# Reshaping a minibinder for a Lentzea DUF4240 protein

The starting design is a 73-residue minibinder that lays two strands and a helix against a largely helical patch of its target, a DUF4240 domain-containing protein from Lentzea.

Target sequence: MLSALHRGHKPEDLPLLRFLAEQEALCRGNSQGLGEQAALAGFLLAEHRRPEDVWRHFAIKRANFDTGCAYDVEHLLAAGVAATVDHVRASDHPDRDEVLELLDLSLDEDDLEDWFEHRREWFGA

Starting design: SSEFKFNSNLYGYEFEIVLKTKEEIKKALKMLQEIKKKSDNSSVKFYLPETGEYVSFSEFLEVLEKRIKELEQ

The binder's helix gathers around target Phe19, while its strands cover target Leu17, Leu20, Leu40 and Ala41. Hydrogen bonds reach target Asp13 and Gln37.

Every structure and outcome here is a computed prediction, with no laboratory measurement behind it. Each round alters the working design, the best so far, and is judged against it. Residues belong to the binder unless marked as the target's.

## Round 1: tryptophan in place of Phe6, tyrosine in place of Leu32

Phe6 and Leu32 both rest against target Phe19, so what happens when both grow? Computed binding goes down sharply. The variant cannot be placed reliably on the target. Crowding around that ring is plausible, though either change could be responsible.

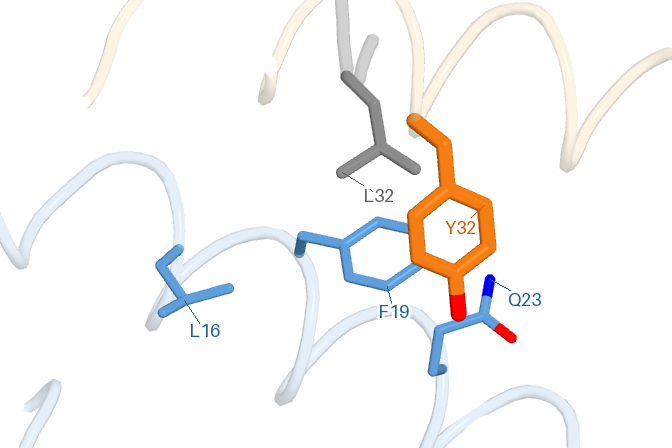
Tyrosine (orange) in place of Leu32 (gray), with target Leu16, Phe19 and Gln23 (blue). Each close-up shows one of several predicted models, with close polar atoms joined by dashes; the text counts only contacts that most of the models share.

## Round 2: glutamine in place of Tyr13, phenylalanine in place of Leu32

Tyr13 touches target Leu40, and Leu32 target Phe19. How do an amide and a ring fare there? The pair is computed to be strongly unfavorable. No dependable arrangement emerges, perhaps through lost hydrophobic cover, crowding or both.

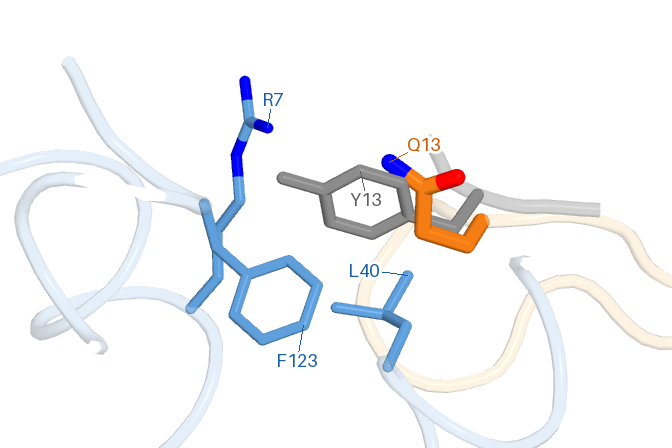
Glutamine in place of Tyr13, overlaid on the earlier pose, with target Arg7, Leu40 and Phe123.

## Round 3: valine in place of Ile17

Ile17, on the second strand, meets target Leu20 and Gln23. What does trimming one carbon do? The variant is a better predicted binder and becomes the working design. Val17 retains only target Gln23. Valine suits strands, but so does isoleucine, and the contacts leave the gain unexplained.

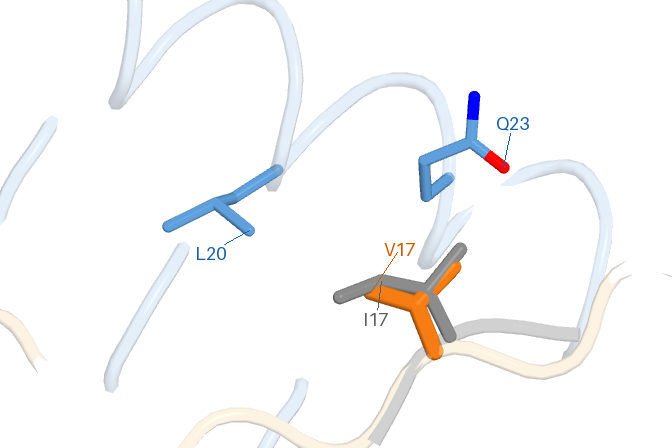
Valine in place of Ile17, with target Leu20 and Gln23.

## Round 4: isoleucine in place of Phe6, valine in place of Phe15

Phe6 touches target Phe19, while Phe15 spans target Leu20, Gln37, Leu40, Ala41 and Leu44. What if both rings become branched chains? The modelled interaction gets weaker.

Ile6 meets target Phe19 and Leu20, and Val15 target Leu20 and Glu24. The binder shifts and loses its backbone hydrogen bond to target Gln37. Valine may be too short here, although its effect is not isolated.

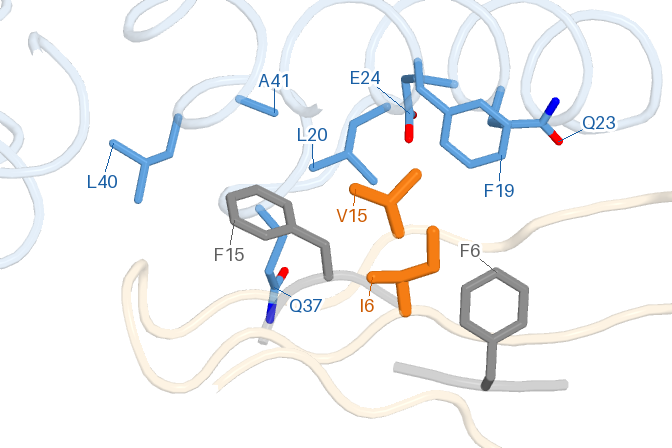
Valine in place of Phe15 and isoleucine in place of Phe6, with target Phe19, Leu20, Gln37 and Leu40.

## Round 5: phenylalanine in place of Asn41

Asn41, in a loop, just grazes target Glu12. Would a large ring suit this spot? Computed binding goes down. Phe41 does reach target Glu12 and Leu16, but this acidic edge may prefer a polar partner.

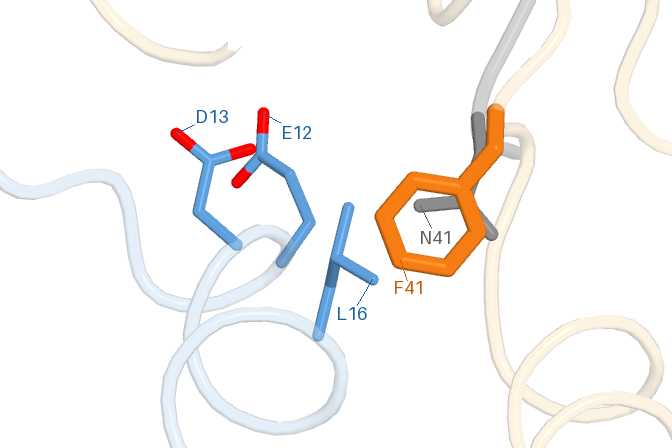
Phenylalanine in place of Asn41, with target Glu12, Asp13 and Leu16.

## Round 6: leucine in place of Glu16, glycine in place of Ser39

Glu16's backbone hydrogen-bonds to target Gln37, and Ser39 to the backbone of target Glu12. What follows when both polar side chains go? The result is a poorer predicted binder. Leu16 preserves the backbone bond, while Gly39 makes no lasting contact. That loss is a likely cause, though Leu16 may contribute.

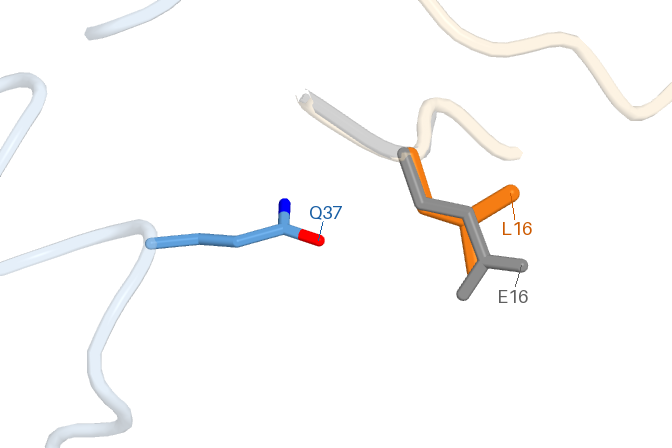
Leucine in place of Glu16, with target Gln37.

## Round 7: phenylalanine in place of Leu32

Leu32 leans from the helix onto target Phe19. How does phenylalanine fare by itself? It is computed to be unfavorable. Phe32 touches target Leu16 and Phe19, but Val44 loses the former and Ile35 the latter. Despite new contacts from Val17 and Leu19, the ring seems to displace useful neighbors.

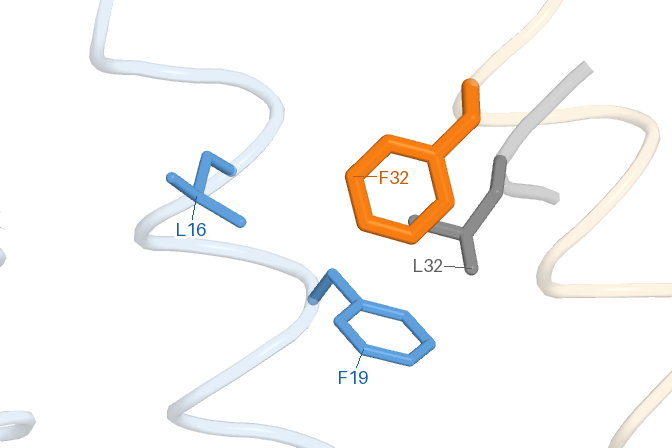
Phenylalanine in place of Leu32, with target Leu16 and Phe19.

## Round 8: histidine in place of Phe15, arginine in place of Met31

Phe15 fills the patch around target Leu40, and Met31 borders target Phe19. Can more polar residues serve? The modelled interaction gets much weaker, and the binder's placement becomes uncertain. Histidine may be too polar among the target's leucines, but arginine's part cannot be separated.

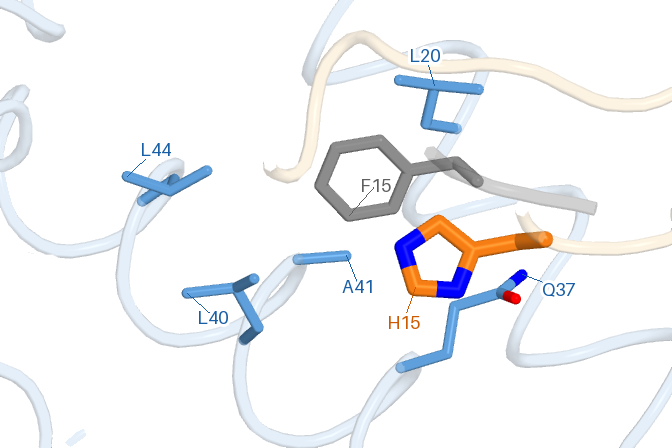
Histidine in place of Phe15, overlaid on the earlier pose, with target Leu20, Leu40 and Leu44.

## Round 9: methionine in place of Ile35

Ile35, on the helix, bridges target Pro15 and Phe19. What does a longer, flexible chain do? Computed binding goes down. Met35 meets target Pro15 and Leu16, and both it and Leu32 lose target Phe19. Isoleucine's branched shape probably holds this cluster together better.

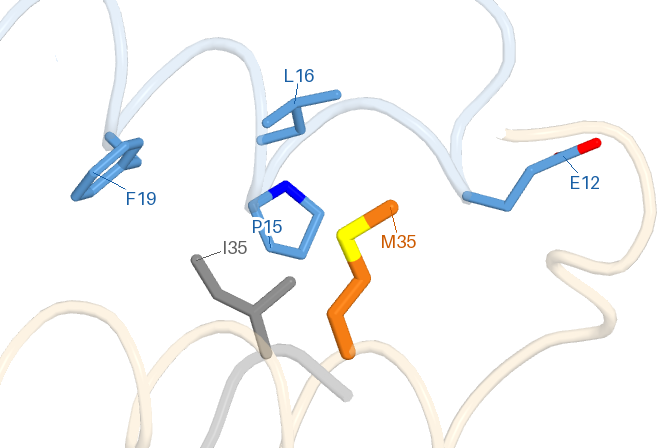
Methionine in place of Ile35, with target Pro15, Leu16 and Phe19.

## Round 10: phenylalanine in place of Leu10, glutamate in place of Tyr11

Leu10 touches target Leu16 and Leu17, while Tyr11 lies against target Gly8 and hydrogen-bonds to target Asp13. How do a ring and an acid compare? They make a poorer predicted binder. Phe10 reaches target Asp13, Leu17, Leu20 and Leu44, but Glu11 sits near that same aspartate, where repulsion may outweigh the extra packing.

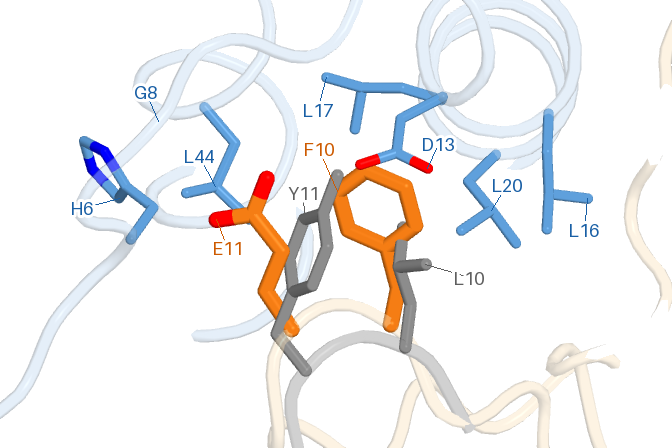
Glutamate in place of Tyr11 and phenylalanine in place of Leu10, with target Asp13, Leu17, Leu20 and Leu44.

## Round 11: phenylalanine in place of Tyr11, methionine in place of Leu32

Tyr11 hydrogen-bonds to target Asp13, and Leu32 adjoins target Phe19. What comes of two conservative changes? They are computed to be highly unfavorable, leaving no trustworthy model of the complex. Phenylalanine lacks the hydroxyl and methionine lacks leucine's branch, but there are no contacts to show which matters.

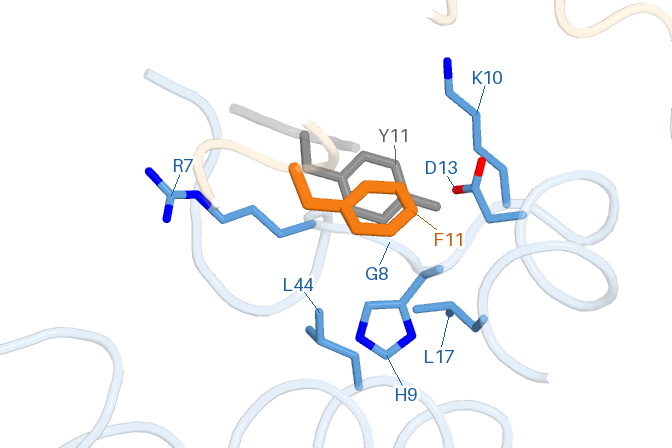
Phenylalanine in place of Tyr11, with target Gly8, Asp13 and Leu44.

## Round 12: glutamate in place of Met31

Met31 flanks target Phe19. What happens with a negative charge there? The modelled interaction gets stronger, and Glu31 joins the working design. It still touches target Phe19, presumably through its carbon stem, but also lies near the like-charged target Glu22. These contacts do not account for the gain.

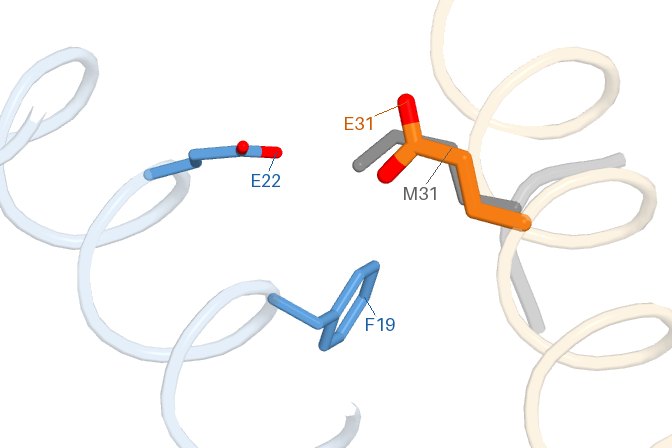
Glutamate in place of Met31, with target Phe19 and Glu22.

## Round 13: isoleucine in place of Tyr11

Tyr11 now touches target Gly8, Asp13 and Leu44, hydrogen-bonding to the aspartate. Can a branched hydrocarbon stand in? Computed binding goes down. Ile11 meets target Ala4 and Asp13 without that bond, and Phe15 loses target Leu44. Its stiff, nonpolar shape may fit this loop badly.

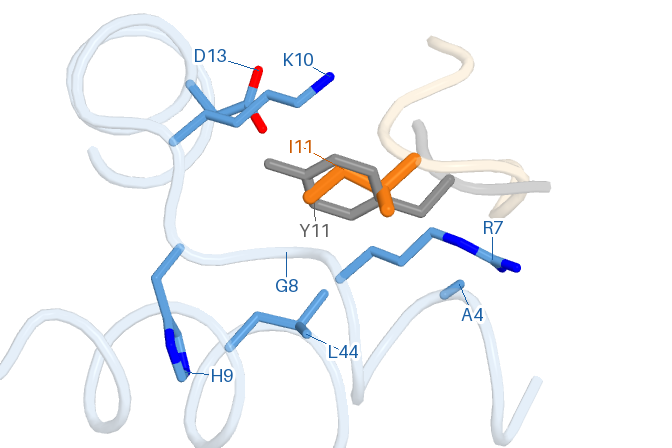
Isoleucine in place of Tyr11, with target Ala4, Gly8, Asp13 and Leu44.

## Round 14: glycine in place of Tyr11

What if Tyr11's side chain, with its hold on target Gly8, Asp13 and Leu44, goes entirely? Computed binding stays about level, and the working design keeps tyrosine.

Gly11 has no persistent partner, while Leu10 gains target Asp13 and Leu20. Leu10 also did that beside isoleucine, so compensation alone is an incomplete explanation. Apparently the hydrogen bond is dispensable, and an ill-fitting side chain costs more than none.

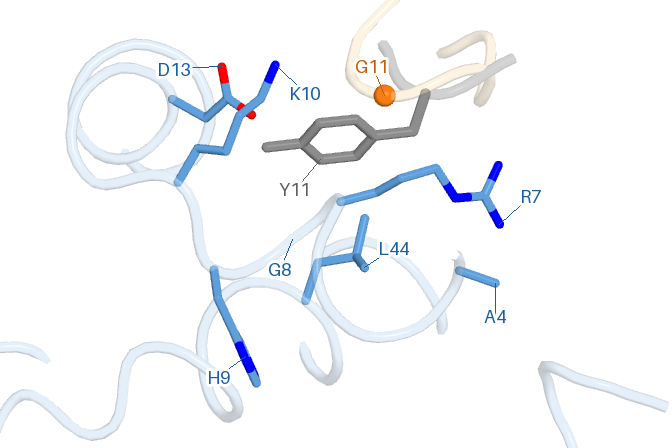
Glycine in place of Tyr11, with target Gly8, Asp13 and Leu44.

## Round 15: valine in place of Ser8, phenylalanine in place of Tyr13

On the strands, Ser8 faces target Leu20 and Tyr13 target Leu40. What does shedding both hydroxyls do? The pair is computed to be favorable and is carried forward.

Val8 touches target Leu16 and Leu20, and Phe13 target Met1 and Leu40. Leu10 gains target Leu16, while Phe6 leaves target Phe19. Nonpolar groups likely match this leucine-rich surface better, though neither change can take the credit alone.

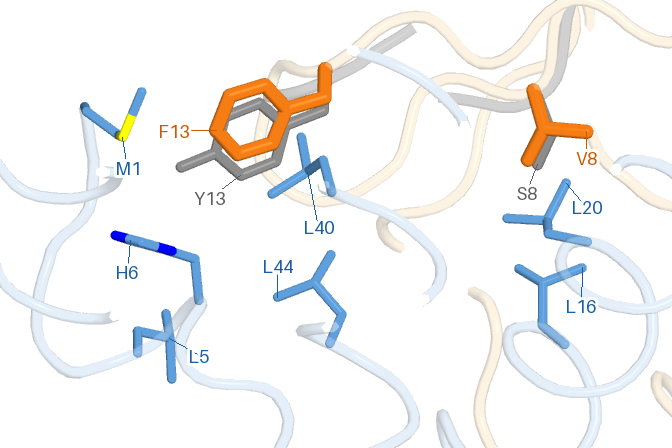
Phenylalanine in place of Tyr13 and valine in place of Ser8, with target Met1, Leu16, Leu20 and Leu40.

## Round 16: leucine in place of Phe15

Phe15 covers target Leu20, Gln37, Leu40, Ala41 and Leu44. Does it need to be aromatic? The modelled interaction is essentially unchanged, and the change is not kept. Leu15 holds target Gln37, Leu40 and Ala41, which may be enough, and Asn41 gains hydrogen bonds to target Glu12 and Asp13.

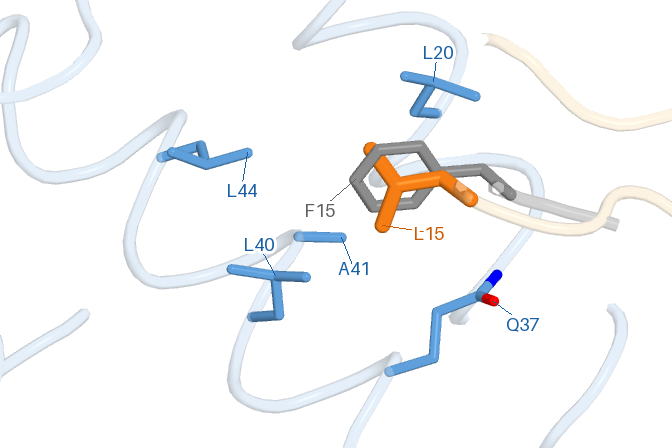
Leucine in place of Phe15, with target Gln37, Leu40 and Ala41.

## Round 17: serine in place of Glu14, leucine in place of Phe15

Glu14 only brushes target Gln37, beside Phe15 and its patch around target Leu40. What if both shrink? Computed binding goes up, and both changes stay.

Ser14 remains peripheral, and Leu15 keeps the partners it had in round 16. Phe13 reaches target Phe123, while Tyr11 and Asn41 hydrogen-bond to the backbones of target Lys10 and Glu12, respectively. Leu10 loses target Leu16 and Leu17. Since leucine alone was neutral, serine appears to help indirectly, perhaps only alongside it.

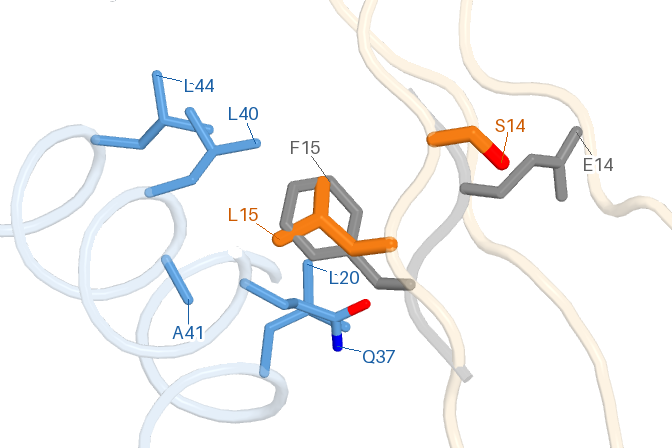
Leucine in place of Phe15 and serine in place of Glu14, with target Gln37, Leu40 and Ala41.

## The final design

Round 17 yields the best design overall, a far better predicted binder than the start, with a confidently modelled interface. It carries Val8, Phe13, Ser14, Leu15, Val17 and Glu31.

Final sequence: SSEFKFNVNLYGFSLEVVLKTKEEIKKALKELQEIKKKSDNSSVKFYLPETGEYVSFSEFLEVLEKRIKELEQ

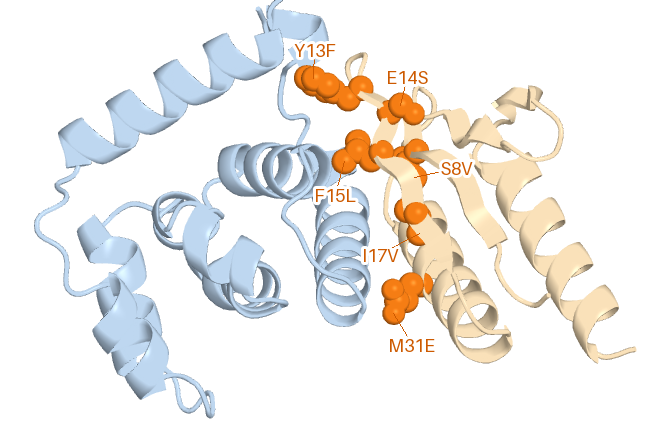
The final complex, with the target pale blue, the binder pale orange and the changed side chains as orange spheres.

## What this target wants from a binder

The predictions favor nonpolar strand residues over the target's leucines: Val8 against target Leu16 and Leu20, Phe13 against target Leu40, Leu44 and Phe123, and leucine or phenylalanine at position 15 against target Leu40 and Ala41. Alongside them, they favor serine at 14 when paired with Leu15, valine at 17, and a pose that retains Glu16's backbone bond to target Gln37.

Around target Phe19, Ala28, Glu31, Leu32 and Ile35 carry the modelled interface. Glutamate is preferred to methionine at 31, while the branched chains at 32 and 35 outperform every variant that replaces them. At the acidic edge formed by target Glu12 and Asp13, the favored design uses Ser39, Asn41 and Tyr11 for hydrogen bonds, although glycine is tolerated at 11.

The predictions argue against phenylalanine at 32 or 41, methionine at 35 and isoleucine at 11. Valine or histidine at 15, glutamate at 11 and glycine at 39 also look risky, though each appears only alongside another change. Above all, the predictions favor side chains that fit with their neighbors, even when a bulkier one would touch more of the target.